Substitutions in a minibinder against gluconokinase

The target was gluconokinase from the FCB group: MIIIVMGVSGCGKTTISSQLSQKTGIPYYDADDFHPKSNIDKMARGSALNDDDRLPWLKLLADTILEWSSKKGGVLACSALKEKYRAILSSKYKDIIWVYLSGSKDLIKQRIEARSGHYMNSDLLNSQFHDLEVPNYGIHIDISETPEKIINTIVSKLK

The starting binder was: QNFLSPRTRRRLKRAWQLLERYGATRPFLQWAFSLVADASTERQVRRAIRLMRGSIRFLKRRARRAAQ

Here is the predicted structure of the unmutated complex.
Amino acid sequence: MIIIVMGVSGCGKTTISSQLSQKTGIPYYDADDFHPKSNIDKMARGSALNDDDRLPWLKLLADTILEWSSKKGGVLACSALKEKYRAILSSKYKDIIWVYLSGSKDLIKQRIEARSGHYMNSDLLNSQFHDLEVPNYGIHIDISETPEKIINTIVSKLK
Amino acid sequence: QNFLSPRTRRRLKRAWQLLERYGATRPFLQWAFSLVADASTERQVRRAIRLMRGSIRFLKRRARRAAQ
């Protein structure tokens, strides 16, 4: 079973993916851990990735998802904001269960500011919402619910 | 939820201020922001701070070369 937990930064992807993994026994993975060394080095030099840099990373994830599907499965935390990224991720293994964490910009901004304060310019979040192409498929979750309720909702829909 | 120690919060703020001071690009700031915003443990935030500090070193070198 392959589950991809997606959404904008600060929506709770890591928390929900980790707790879902603990509840189901399916291994947790973070998509950011799979960048090729060239991408890591480019970012370490203060440069952003473009879609040419993302393509090999997304293709590696697609191959790795296929491997996980034949083993213990995987719960993958991945922003996956655009349909073209999701199409690549599902190019090798088609039976992905998508979980979209939906939340208002104001709620996510409040959560980020409570953690780190106002100095991280929260208009960086605006770019994430601009890039987001909301899927018309998958399990849609309102992040205003408690993590416990969110996990119970997801698990109920896996059956 | 705020899982960060006061020390980690101060280190994060300092690293962010230095990125801005040395001219980190907006796409790089967006990436660093996403690492911190998505973190669920203090260890993940400390890792993000290390990456930011590595980039600050490159930005400082670039600034010095441009001044020469």

All structures and effects on binding described here were predicted by computation, and none was measured in a laboratory.

The first design, F33P/D38S in the binder's second helix, scored far below the start. It could not be placed confidently on the target. Binder F33 had rested against target I112, M120, L124 and L125, while D38 had formed a salt bridge with target K13. Proline probably disturbed the helix and serine removed the charge, but their effects could not be separated.

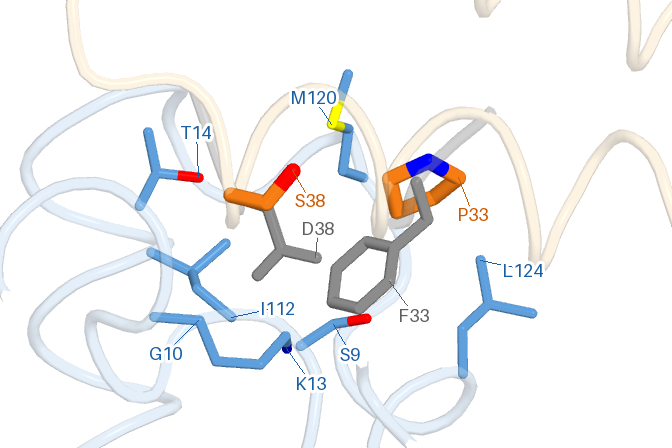
F33P/D38S laid onto the earlier pose near target K13, I112 and M120, with old side chains gray, new ones orange and target residues blue. Only one of the repeated predictions is pictured each time, with dashes for its possible hydrogen bonds; a bond that most other predictions lack is treated as absent in the text.

R9Q/F28Q/W31F/F58Y scored about level with the start, which was retained. In the second helix, Q28 gave up the ring's contact with target M43 but hydrogen bonded to the backbone of target A44. Binder F31 still met target M43, Y58 still met target R45, and position 9 remained peripheral.

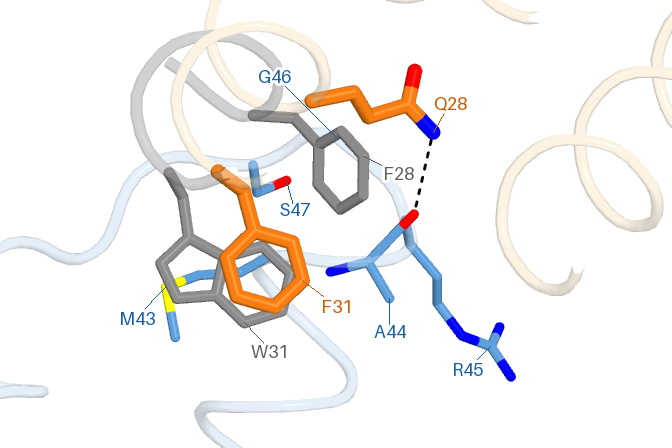
F28Q and W31F beside target M43, A44, R45 and G46.

F28Q/F58Y alone scored above the start and became the best design so far. Q28 again bonded to the backbone of target A44, and binder T25 to that of target G46, suggesting that this exposed backbone suited polar partners. Y58, in the third helix, lay against target R45. By comparison, R9Q and W31F together had cancelled the gain in the preceding design.

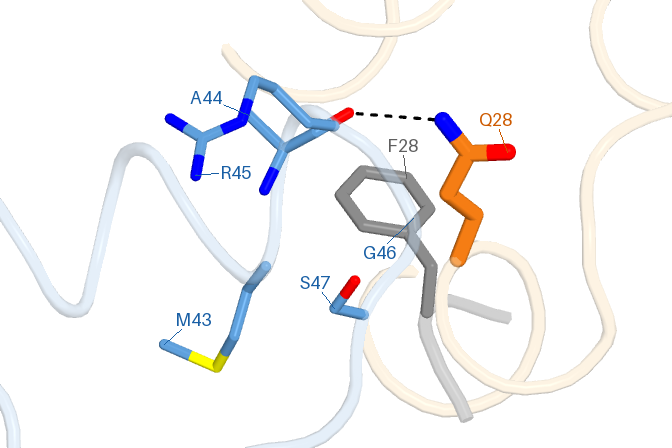
F28Q with target residues M43 to S47.

Built on this design, Q30M/W31F/S55T/Y58F scored below it. Methionine at binder position 30 could not keep glutamine's hydrogen bond to target S127. W31 had spanned target I40, M43 and A44, whereas the smaller F31 reached only M43. T55 preserved a bond to the target backbone, but F58 only grazed target R45. Several small losses may have added up.

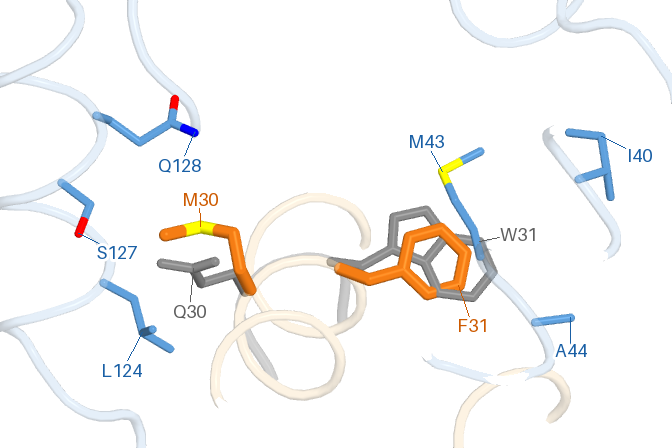
W31F and Q30M near target I40, M43, L124 and S127.

L29M/D38T, both in the second helix, scored far below the best design so far. M29 met target L124 just as leucine had. T38, however, lost aspartate's salt bridge to target K13 and its hydrogen bonds to target S9 and the G10 backbone. A lysine beside a loop of hydrogen bond donors is a natural site for an anion, making the missing carboxylate the likelier cause.

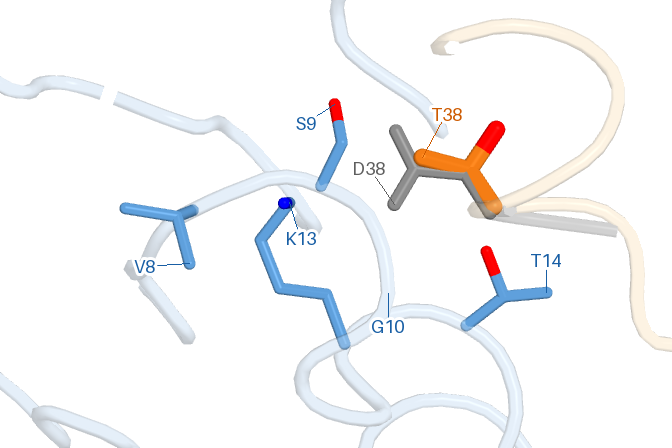
D38T among target S9, G10, K13 and T14.

With Q1F/K13R/Q30H/A37S, the binder scored below the best design so far. Its terminal F1 reached target R115, but R13 lost a backbone hydrogen bond to target Y119, and H30 bonded to the target's L124 backbone instead of S127. Binder S37 kept alanine's neighbors, although its hydroxyl may have been less suited to the nonpolar target I112. No single cause stood out.

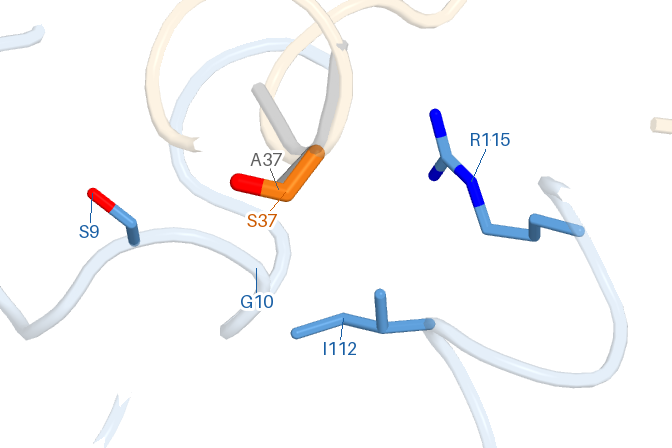
A37S with target S9, G10, I112 and R115.

L4H/R26Y/Q28D/Y58D scored far below the best design so far, and no reliable binding arrangement was predicted. Binder R26 and Q28 had hydrogen bonded to the target backbone at D123 and A44, while L4 and Y58 had leaned on target R115 and R45. Aspartate cannot donate a hydrogen bond as glutamine does, which was one possible cause among several.

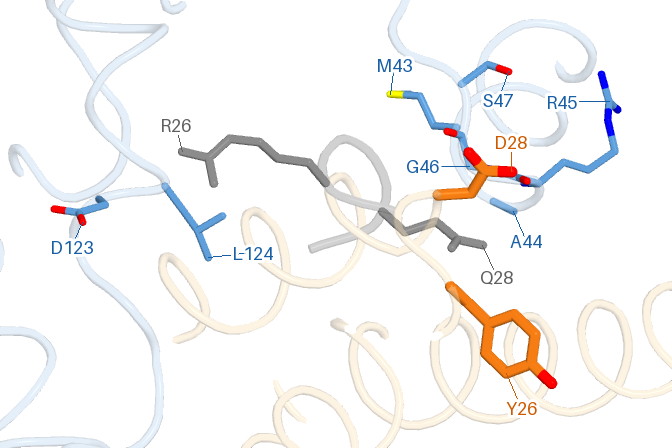
Q28D and R26Y laid onto the earlier pose near target A44, G46, D123 and L124.

The second-helix pair R26M/F33L scored below the best design so far. M26 stayed against target L124 but lost arginine's bond to the target's D123 backbone. L33 touched the same hydrophobic residues as phenylalanine had. In the first helix, however, binder L12 and K13 parted from target M120 and Y119, so the cost may have arisen partly away from the substituted sites.

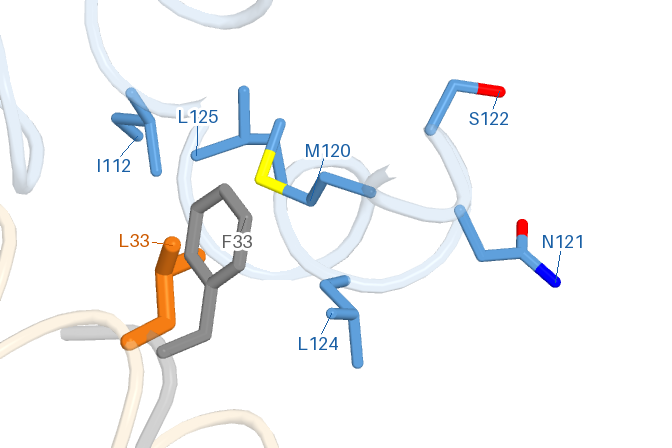
F33L against target I112, M120, L124 and L125.

F3L/K13D/F33Q/S40M scored below the best design so far. Binder L3 and D13 no longer held target R115 and Y119, while M40 kept serine's partners. Q33 retained target I112 and M120 but lost L124 and L125, consistent with a polar amide fitting poorly on a hydrophobic patch. Binder W16 also lost its packing against target Y119 and M120.

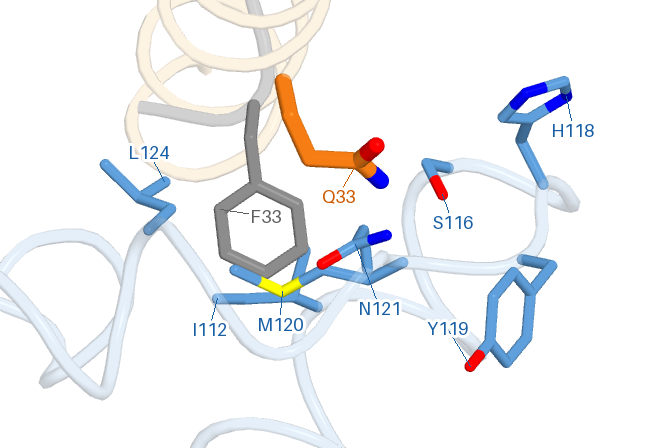
F33Q near target I112, Y119, M120 and L124.

The next design, R9Y/L12F/L29W/S34P, scored far below the best so far. In the first helix, Y9 and F12 lost their predecessors' contacts with target R115 and M120. In the second, W29 only brushed target L124, and P34 gave up serine's hydrogen bonds to target S9 and Q128. The larger rings thus made less contact, and proline may also have distorted the helix.

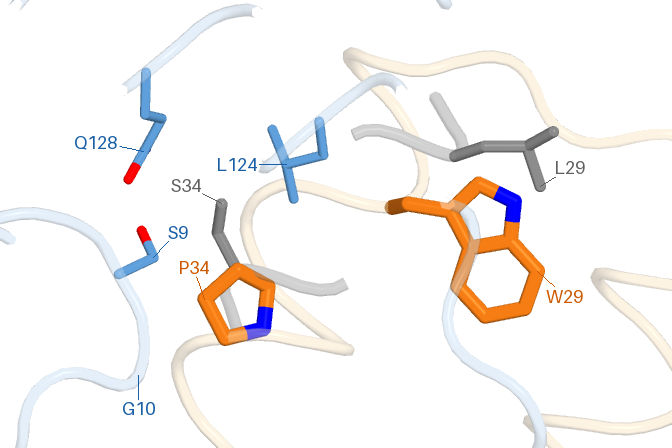
S34P and L29W with target S9, L124 and Q128.

W16L/S55T scored far below the best design so far. From the first helix, W16 had hydrogen bonded to the backbone of target Y119 and covered Y119, M120 and L124. Leucine reached only target H118, and binder L12 and K13 lost their usual partners too. Because T55 kept its bond to target A44, removal of the broad indole ring was the more plausible explanation.

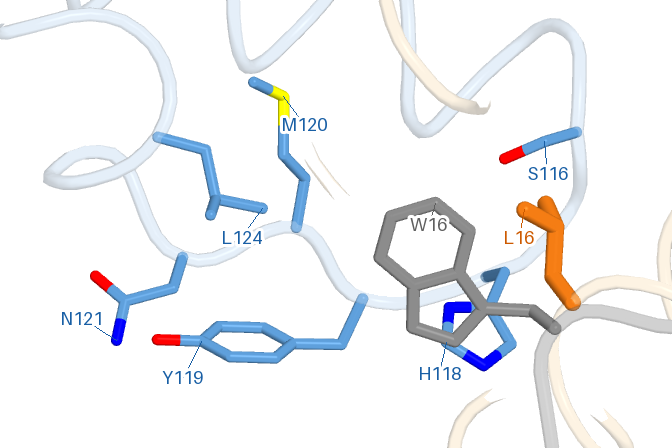
W16L beside target H118, Y119, M120 and L124.

P27A/F33V/Q44L/L51Y scored above the best design so far and replaced it. A27 kept proline's contacts, while V33 covered less of the hydrophobic patch, touching target L124 and L125. The third helix became more involved: L44 settled against target T14, Y51 reached target I40, and binder R43 and R47 gained salt bridges to target D33 and D30. This wider footprint may have explained the gain, though no substitution was tested alone.

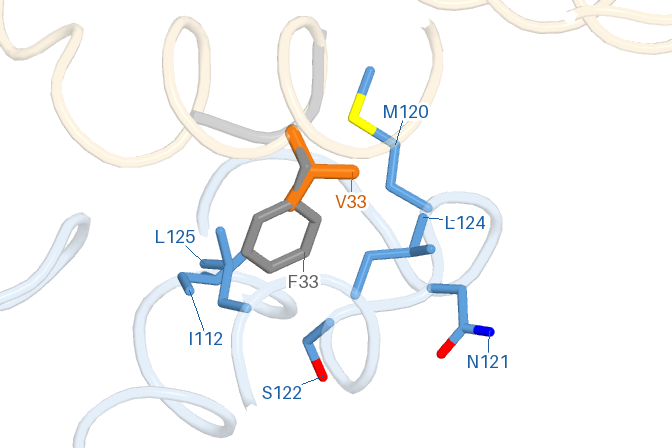
F33V with target I112, M120, L124 and L125.

From there, W31F/V33F/Y51L/Y58F scored far below the best design so far. F31 lost target I40, L51 scarcely reached it, and F58 lost target A44. F33 regained target I112 and M120, yet the binder's first helix loosened its contacts with target Y119 and M120. Broader contact at position 33 evidently did not make up for the other changes.

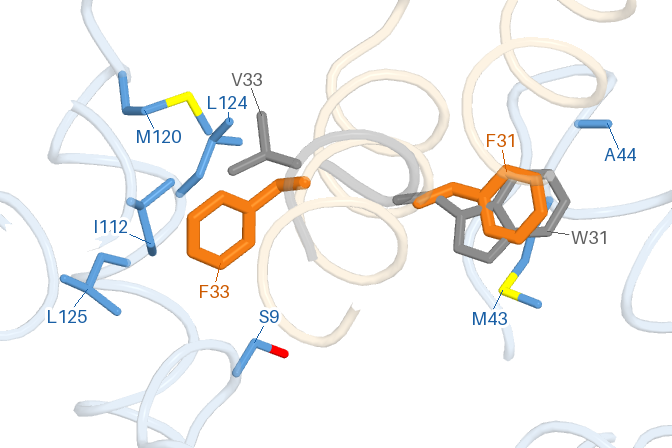
V33F and W31F near target M43, A44, I112 and M120.

L12I/Y58V scored above the best design so far and was carried forward. V58 kept tyrosine's contacts with target A44 and R45, and binder R62 gained a hydrogen bond to the R45 backbone, perhaps because valine left more room. Binder D38 also no longer lay close to the like-charged target D32. On the other hand, I12 made only faint contact with target M120 and binder S55 left target A44, so the contacts explained the gain only partly.

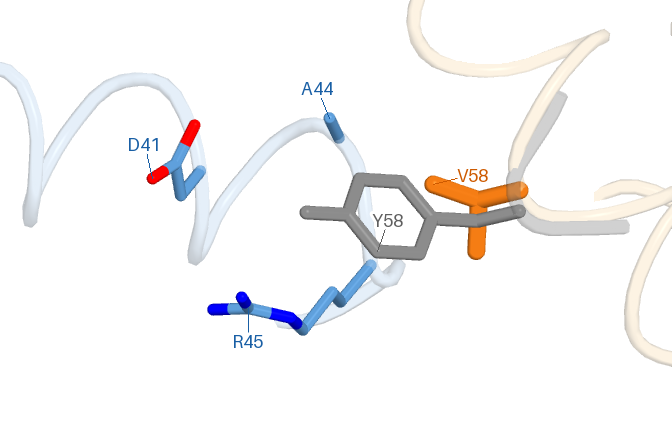
Y58V beside target D41, A44 and R45.

N2W/L4E, in the binder's opening loop, scored on a par with the best design so far and was not kept. W2 found no lasting partner, and E4 only skimmed target R115, against which leucine had rested. This end of the binder seemed to contribute little.

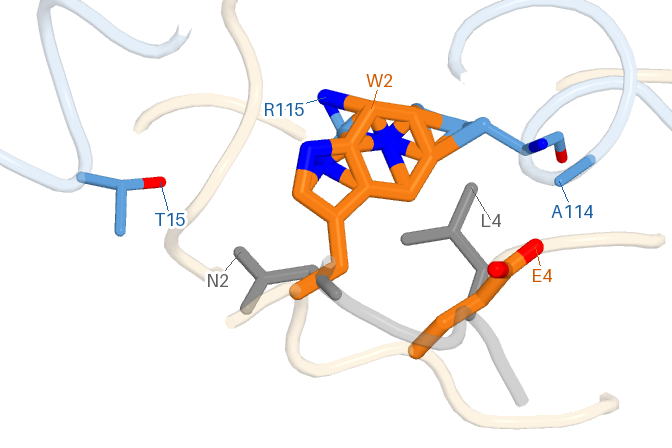
N2W and L4E with target T15, A114 and R115.

R9I/S34E/D38Q/A39M scored far below the best design so far. Q38 hydrogen bonded to target D32 but lost the salt bridge to target K13 and the bonds to target S9 and G10. Binder E34 brought a negative charge close to target D32. I9 stayed peripheral, and M39 added contact with target R115. The lost charge pair and the new repulsion were the likeliest causes, although binder W16 also slipped from target Y119 and L124.

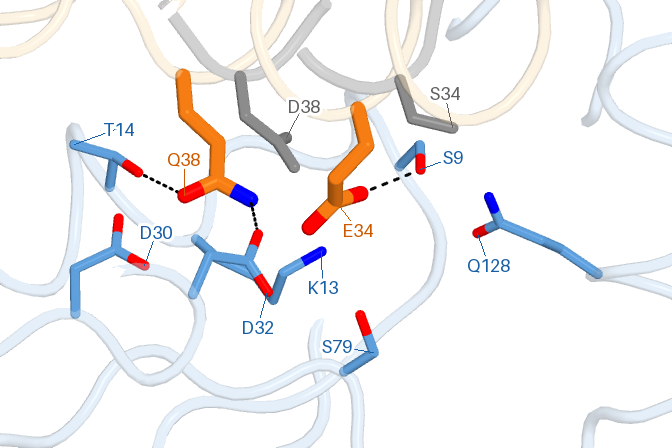
D38Q and S34E among target S9, K13, T14 and D32.

The best design overall combined L12I/P27A/F28Q/F33V/Q44L/L51Y/F58V and scored far above the start, with a confidently predicted interface. Its sequence was: QNFLSPRTRRRIKRAWQLLERYGATRAQLQWAVSLVADASTERLVRRAIRYMRGSIRVLKRRARRAAQ

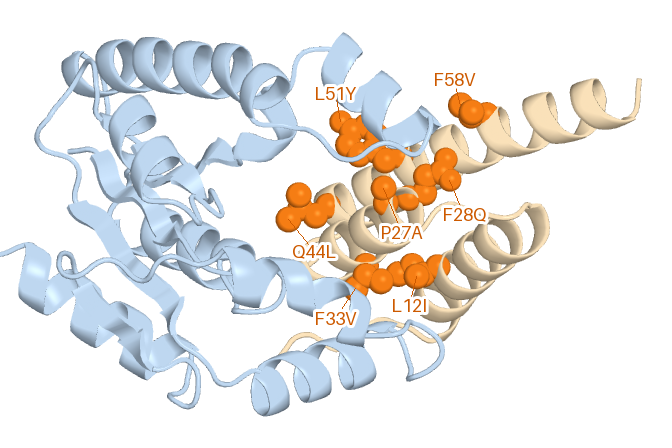
The whole final complex, with the target pale blue, the binder pale orange and side chains that differ from the start as orange spheres.

The predictions favored an aspartate at binder position 38, facing target S9, G10, K13 and T14, and a tryptophan at 16, across target Y119, M120 and L124. Every design that replaced either scored far below its parent, though always with other substitutions present. On the hydrophobic patch around target I112, M120 and L124, they favored the nonpolar binder residues L29, V33, V36 and A37, with no need for a ring at 33.

Along target I40 to G46, the preferred binder had tryptophan at 31, tyrosine at 51 and a glutamine at 28 to bond with the backbone, while valine sufficed at 58. Binder R43 and R47 complemented the acidic target residues D30, D32 and D33, and binder L44 covered target T14. The predictions argued against designs that neutralized position 38, shrank either tryptophan, put proline in the middle of the second helix, made position 33 polar or added an acid at 34.